A tryptophan sits amid a run of phenylalanines, leucine and tyrosine in a strikingly oily loop of the target, a lipocalin/cytosolic fatty-acid binding domain-containing protein from the FCB group. Beside it lie a lysine-bearing strand and further loops.

The target sequence: MLILKTNIMKRNVLTLILVALGFSSCAQKETNLDLTTVKEFDINKYLGKWYEIGRYDHSFERGMVGTTAMYSLKEDGTIKVVNSGYKNSFEGKYKEVTGKAKFADKNNPAKLKVSFFLWFYGAYNILELDQENYSYVLVGSDSDKYLWILSRTPKLKDEDKEFLLKRAQERGYDTSKIIWVEQKESK

The starting design, a 63-residue helical minibinder: MTREERKKIAIKEIAEFAKSKGVDTEKFLEEIKKDGSTLSFLNYFLDDDEFTNEDLKEFLSFF

Every structure here is computed, and every binding outcome is inferred from those models rather than measured. At first, the binder touches the target's oily loop (Phe116 to Phe120), its strand from Lys95 to Lys100, Phe60 and its N-terminal segment. Each design mutates the baseline, meaning the best design so far.

Problem: Does the Ser40Asn variant gain or lose predicted affinity for the target?

Solution: It loses a great deal, and the baseline stays. Ser40, in binder helix 3, hydrogen-bonds to the backbone of target Thr98. Asparagine can also form hydrogen bonds, but this design cannot be placed reliably on the target, so its contacts offer no explanation.

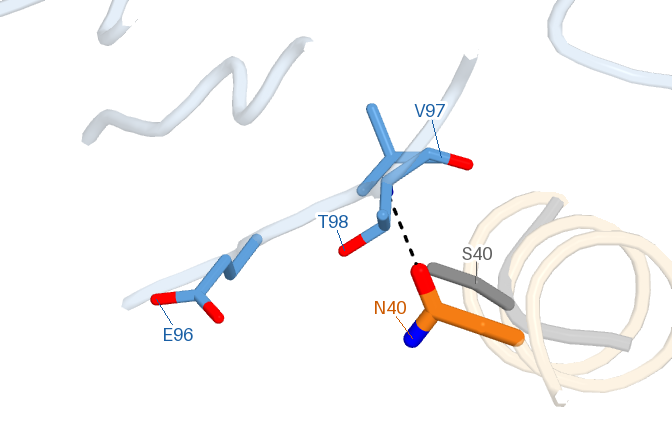
Ser40Asn beside target Glu96, Val97 and Thr98, with the old side chain gray, the new one orange and target residues blue. The close-ups each come from a single predicted structure, whose polar contacts are dashed; the description keeps to bonds found in a majority of the models.

Problem: Should Ala18Val+Ser20Glu be avoided?

Solution: Yes, predicted binding drops sharply. In helix 1, Ala18 rests against target Phe117, while Ser20 has no lasting contact. The variant finds no convincing bound arrangement. Branched valine may crowd the loop or strain the helix, though neither mutation is tested alone.

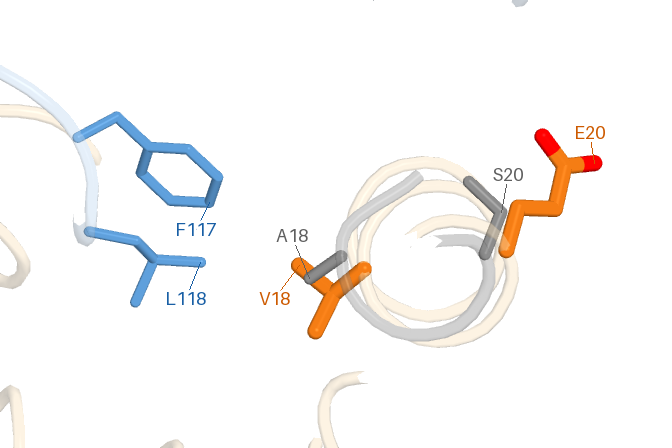
Ala18Val+Ser20Glu with target Phe117 and Leu118.

Problem: Might Ala10Phe+Ile32Ala+Ser37Leu be expected to bind more poorly?

Solution: No; it should bind better, and it becomes the baseline. In helix 3, Ser37 touches only target Gly99, whereas leucine spans Thr98, Gly99 and Lys100, plausibly filling the space over the glycine. Ala32 in helix 2 grazes target Leu118, and position 10 still has no steady contact. The binder shifts, losing contacts with the target's N-terminal segment, while its Asp35 gains a hydrogen bond to the Leu118 backbone. No single mutation can take the credit.

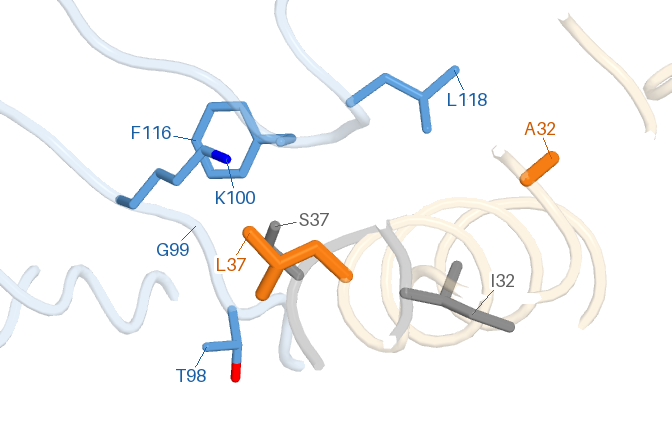
Ser37Leu and Ile32Ala with target Thr98, Gly99, Lys100 and Leu118.

Problem: Tell me whether Ala18Met+Phe41Tyr+Tyr44Leu gains or loses affinity.

Solution: It is predicted to lose heavily. Binder Ala18 touches target Phe120; in helix 3, Phe41 meets Phe116 and Phe117, and Tyr44 lies along the strand while hydrogen-bonding to the Phe60 backbone. No dependable complex emerges after mutation. Leucine lacks tyrosine's hydroxyl, and Tyr41 may bury one among oily rings, so several causes are possible.

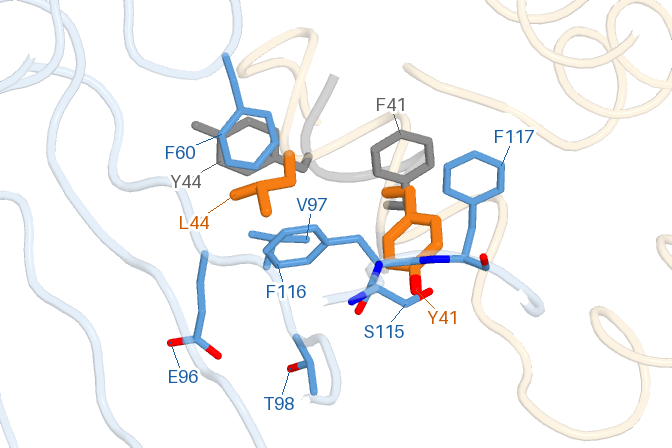
Phe41Tyr and Tyr44Leu laid onto the earlier pose, near target Phe60, Val97, Phe116 and Phe117.

Problem: Should Phe51Tyr be avoided?

Solution: Not necessarily; it is predicted to be neutral, and the baseline stays. This binder loop residue keeps its contact with target Ser59 and adds a hydrogen bond to it. The bond may merely replace one with water.

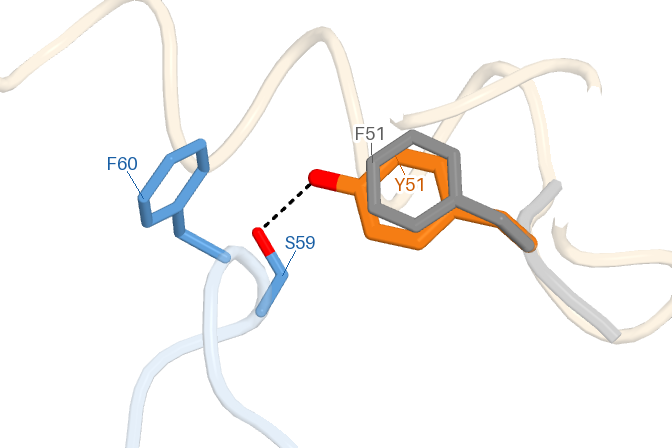
Phe51Tyr beside target Ser59 and Phe60.

Problem: Might Phe17Met be expected to bind more poorly?

Solution: Yes, far poorer binding is expected. Phe17, in helix 1, nestles against target Phe117 and Phe120, and with methionine the binder's placement becomes uncertain. Since both side chains are hydrophobic, the flat, rigid ring probably matters.

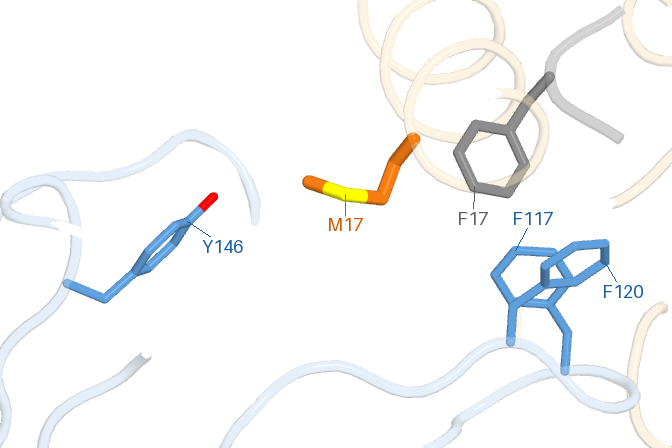
Phe17Met laid onto the earlier pose, with target Phe117, Phe120 and Tyr146.

Problem: Does Phe41Leu gain or lose affinity?

Solution: It gains predicted affinity and is carried forward. Leucine keeps the contacts with target Phe116 and Phe117. Elsewhere, binder Phe62 reaches target Val114, and Asp47 trades a backbone hydrogen bond to target Lys93 for packing. A smaller nonpolar side chain may let helix 3 settle more comfortably.

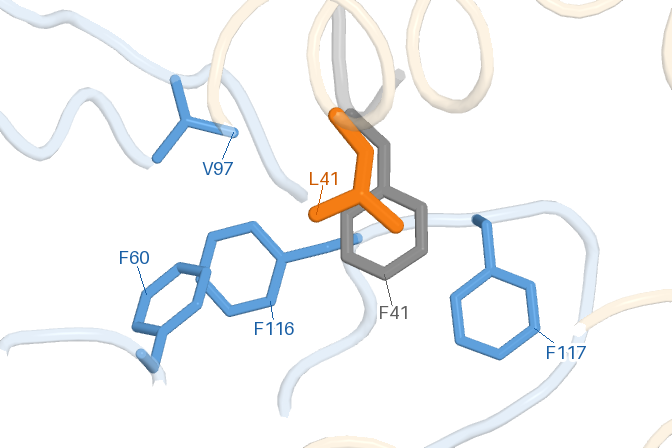
Phe41Leu among target Phe60, Val97, Phe116 and Phe117.

Problem: Should Ser40Tyr+Asp48Gln be avoided?

Solution: Yes, modelled binding falls steeply. Position 40 moves its hydrogen bond from the backbone of target Thr98 to that of Glu96. In the loop after helix 3, Asp48 forms salt bridges with target Lys87 and Lys95, whereas glutamine only hydrogen-bonds to Lys87. Binder Tyr44 also loses its bond to Phe60. Lost charge, added bulk or both could be responsible.

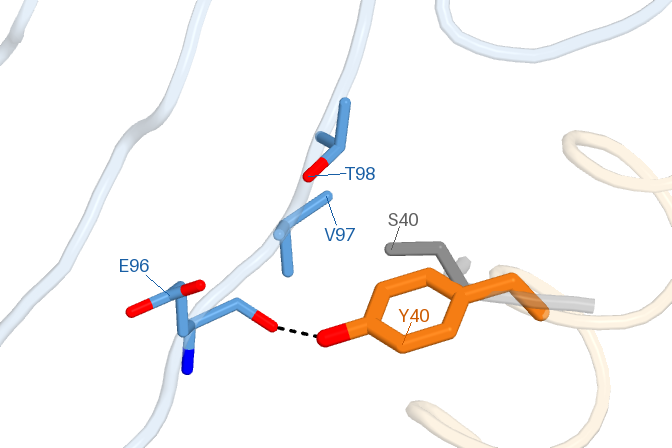
Ser40Tyr with target Glu96, Val97 and Thr98.

Problem: Might Phe28Ile+Phe59Trp be expected to bind more poorly?

Solution: Yes, poorer binding is expected. Position 28, in helix 2, still touches target Leu118. Position 59, in helix 4, still meets target Phe60, Phe116 and Phe117 but loses its backbone hydrogen bond to Ser59, and binder Leu41 parts from Phe116. The larger ring may disturb this cluster, though its effect is not isolated.

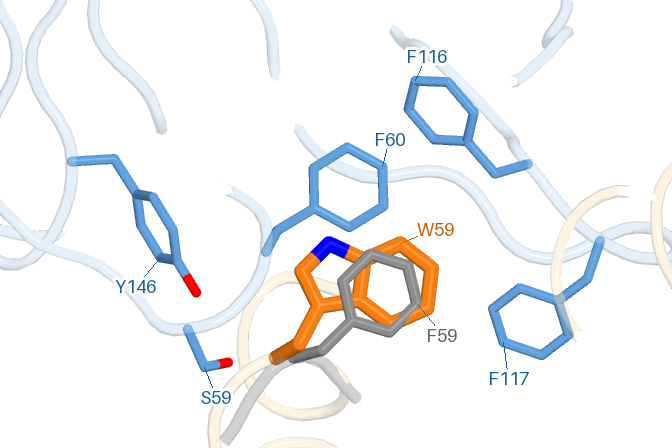
Phe59Trp with target Ser59, Phe60, Phe116 and Phe117.

Problem: Tell me whether Val23Phe+Leu37Tyr+Ser40Arg gains or loses affinity.

Solution: A large loss is predicted. Val23, in the loop after helix 1, touches target Trp119 and Phe120, while binder Leu37 and Ser40 sit against the strand. The variant has no trustworthy bound model. All three replacements are larger, which suggests crowding without locating it.

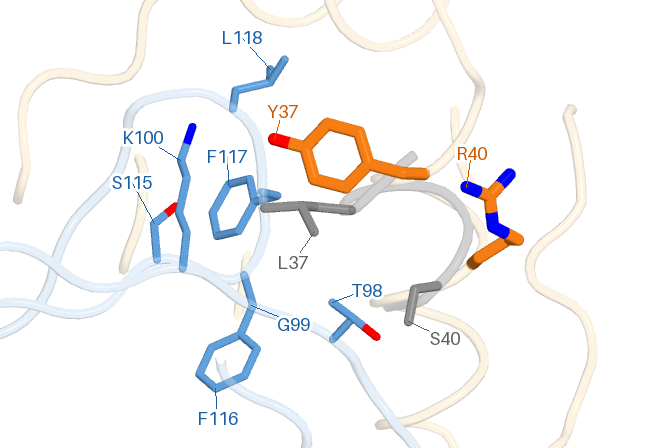
Leu37Tyr and Ser40Arg laid onto the earlier pose, near target Thr98, Gly99, Lys100 and Phe116.

Problem: Should Tyr44Lys+Phe59Ile be avoided?

Solution: Yes, predicted binding drops greatly. Binder Tyr44 and Phe59 both lean on target Phe60, and without them no clear binding mode remains. Lysine also brings positive charge near target Lys95. Both designs replacing Tyr44 fare badly, hinting at its importance, but each carries other mutations.

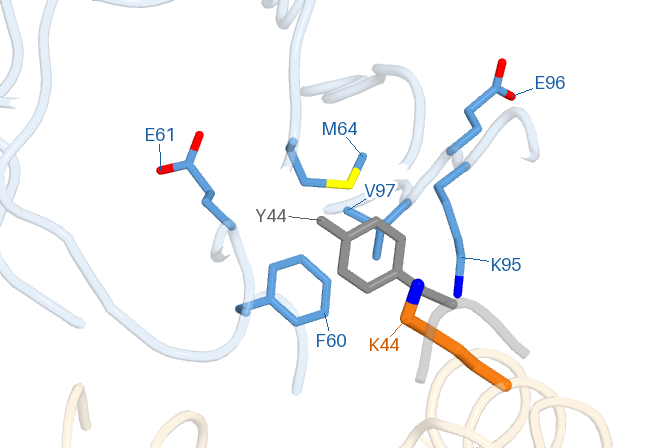
Tyr44Lys with target Phe60, Lys95, Glu96 and Val97.

Problem: Might Val23Asp be expected to bind more poorly?

Solution: Yes, much poorer binding is expected. Valine offers a nonpolar surface to target Trp119 and Phe120; with aspartate, the binder has no reliable position. The likely cost is stripping water from a charge that finds no partner among those rings.

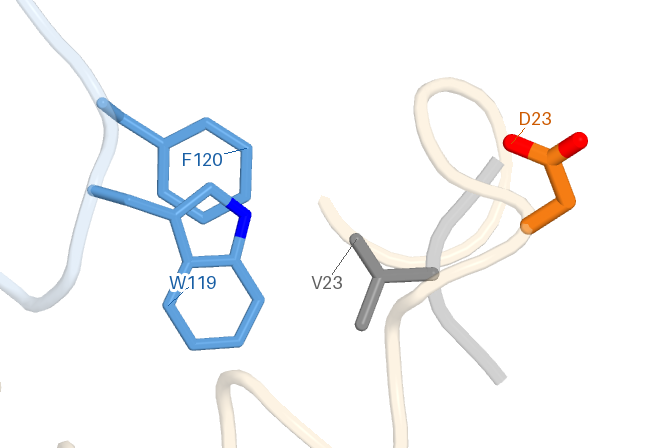
Val23Asp laid onto the earlier pose, beside target Trp119 and Phe120.

Problem: Does Ser40Asn+Ser61Glu gain or lose affinity?

Solution: It gains predicted affinity and becomes the baseline. Asn40 keeps the hydrogen bond to the target's Thr98 backbone and adds contact with Val97. In helix 4, Ser61 only brushes target Tyr146, whereas glutamate forms a salt bridge with Lys145. Binder Thr38 also gains a bond to the Leu118 backbone. Ser40Asn alone fares badly in the starting design, so its effect may depend on the shifted pose, or Glu61 may outweigh it.

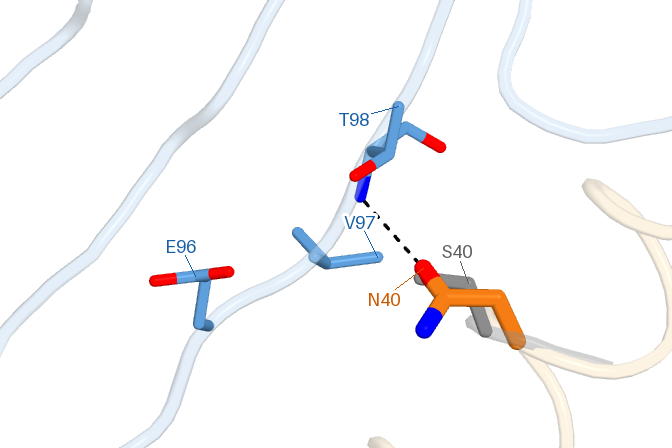
Ser40Asn against target Glu96, Val97 and Thr98.

Problem: Should Phe28Gln be avoided?

Solution: Yes, predicted binding drops. Phe28 covers target Leu118, while glutamine touches Trp119 instead. A polar amide is probably a poor substitute for a ring against leucine, and contacts gained elsewhere do not compensate.

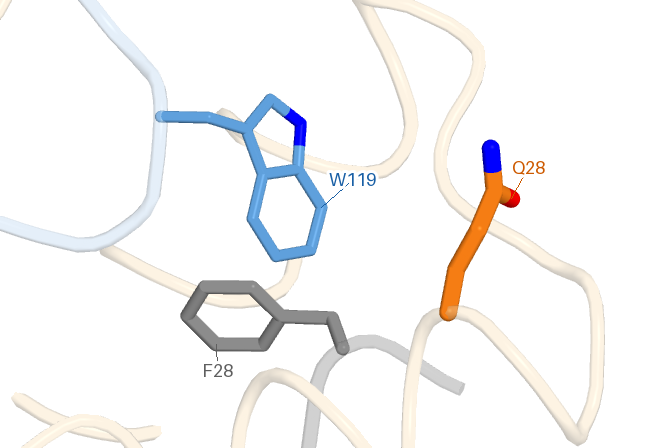
Phe28Gln beside target Trp119, with the old binder laid onto the new pose.

Problem: Might Asp47Tyr+Asp55Ser+Phe62Ala be expected to bind more poorly?

Solution: Yes, weaker binding is expected. Position 47 keeps its backbone hydrogen bond to target Lys93. In helix 4, Ser55 still bonds to target Ser59 but lacks aspartate's salt bridge with Arg62. Phe62 touches target Gly122, Ser141 and Tyr146, while alanine reaches only Tyr146. The binder shifts, and its Tyr44 loses the bond to Phe60. Either helix 4 mutation could plausibly loosen the fit.

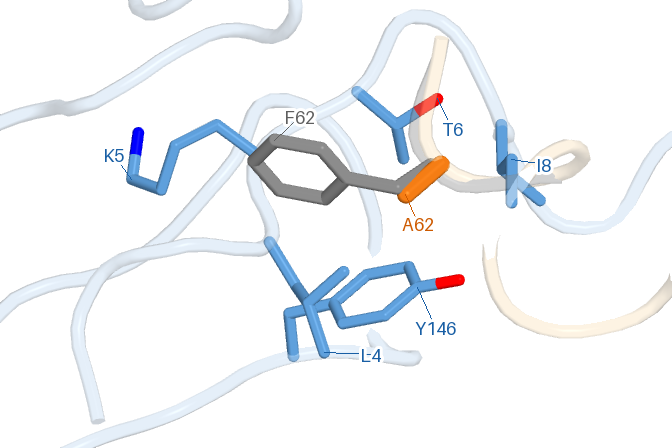
Phe62Ala with target Tyr146, Leu4, Lys5, Thr6 and Ile8, the old binder laid onto the new pose.

Problem: Tell me whether Phe45Asn+Glu50Asn+Glu61Ile gains or loses affinity.

Solution: It loses predicted affinity. In helix 3, Phe45 presses on target Phe60, which asparagine hardly reaches. Loop residue Glu50 gives up its salt bridge with target Lys87, and Ile61 touches Lys145 without pairing with its charge. Each loss may contribute.

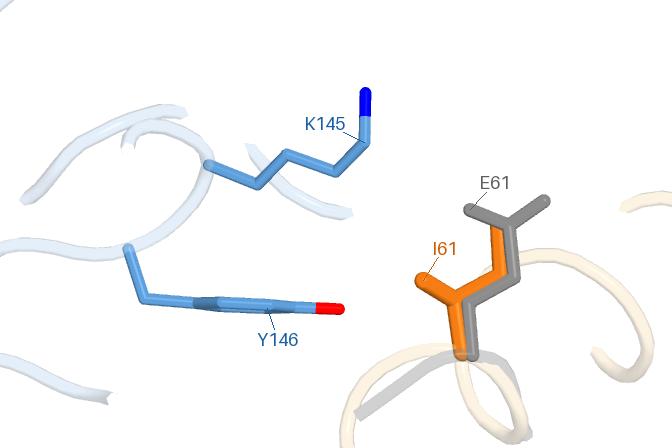
Glu61Ile beside target Lys145 and Tyr146.

Problem: Should Phe28Leu+Asp55Glu be avoided?

Solution: Yes, computed binding weakens. Leu28 still contacts target Leu118, and Glu55 keeps the backbone bond to Ser59 but loses the Arg62 salt bridge. Binder Leu41 and Glu50 also lose their links to Phe116 and Lys87, respectively. Side-chain length may matter at position 55, though the missing ring at 28 could equally be the cause.

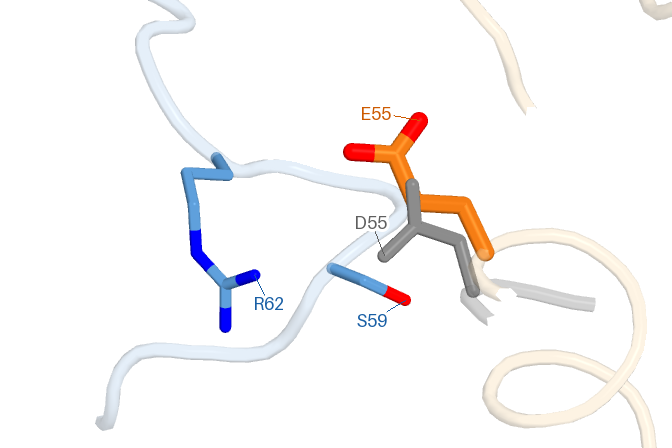
Asp55Glu with target Ser59 and Arg62.

Problem: Might Asp35Ala be expected to bind more poorly?

Solution: Yes, poorer binding is expected. Asp35, in the loop before helix 3, hydrogen-bonds to the backbone of target Leu118, which alanine only skims. Binder Thr38 also loses its hold on Phe117 and Leu118, suggesting that aspartate positions its neighbor too.

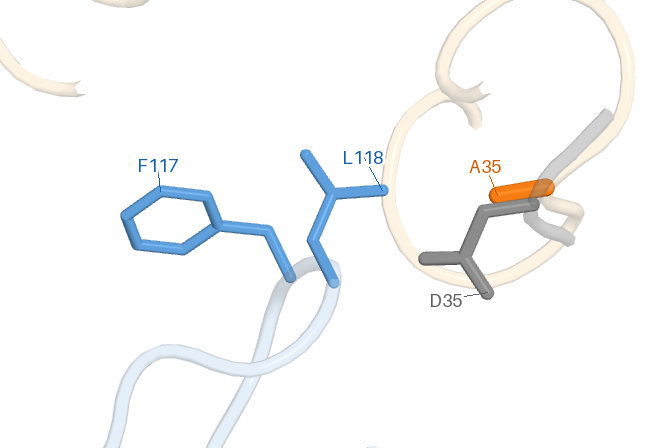
Asp35Ala beside target Phe117 and Leu118.

The best design overall carries Ala10Phe+Ile32Ala+Ser37Leu+Ser40Asn+Phe41Leu+Ser61Glu. It is predicted to bind far better than the start, with a confidently modelled interface.

Its sequence: MTREERKKIFIKEIAEFAKSKGVDTEKFLEEAKKDGLTLNLLNYFLDDDEFTNEDLKEFLEFF

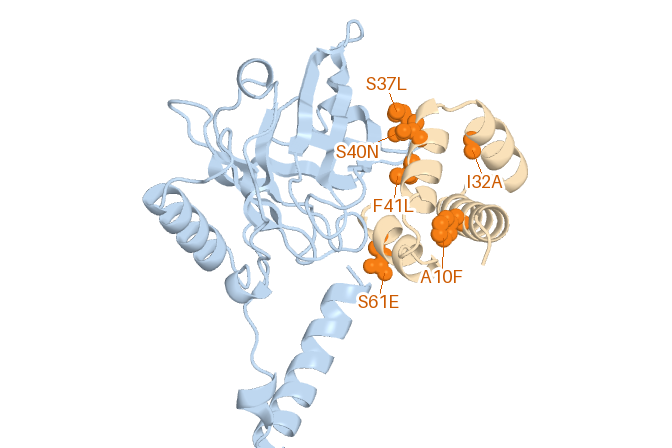
The final complex, with the target pale blue, the binder pale orange and side chains that differ from the start as orange spheres.

The predictions favor a binder that wraps the target's oily loop in well-fitted nonpolar side chains. Single mutations support an aromatic ring at binder position 17, valine over a charge at 23, phenylalanine over a polar residue at 28, and leucine over phenylalanine at 41, with Asp35 holding the loop's backbone.

On the less direct evidence of combined mutations, they favor binder Leu37 over target Gly99, Tyr44, Phe45 and Phe59 around target Phe60, and Phe62 near target Tyr146. Position 40 seems to suit a modest hydrogen-bonding side chain, with asparagine succeeding only in the later context. Around this core, binder acids meet target bases: Asp48 with Lys87 and Lys95, Glu50 with Lys87, Asp55 with Arg62, and Glu61 with Lys145. The predictions disfavor designs that neutralize those acids, put bulky residues at position 40, or replace the nonpolar contacts on the oily loop with polar ones.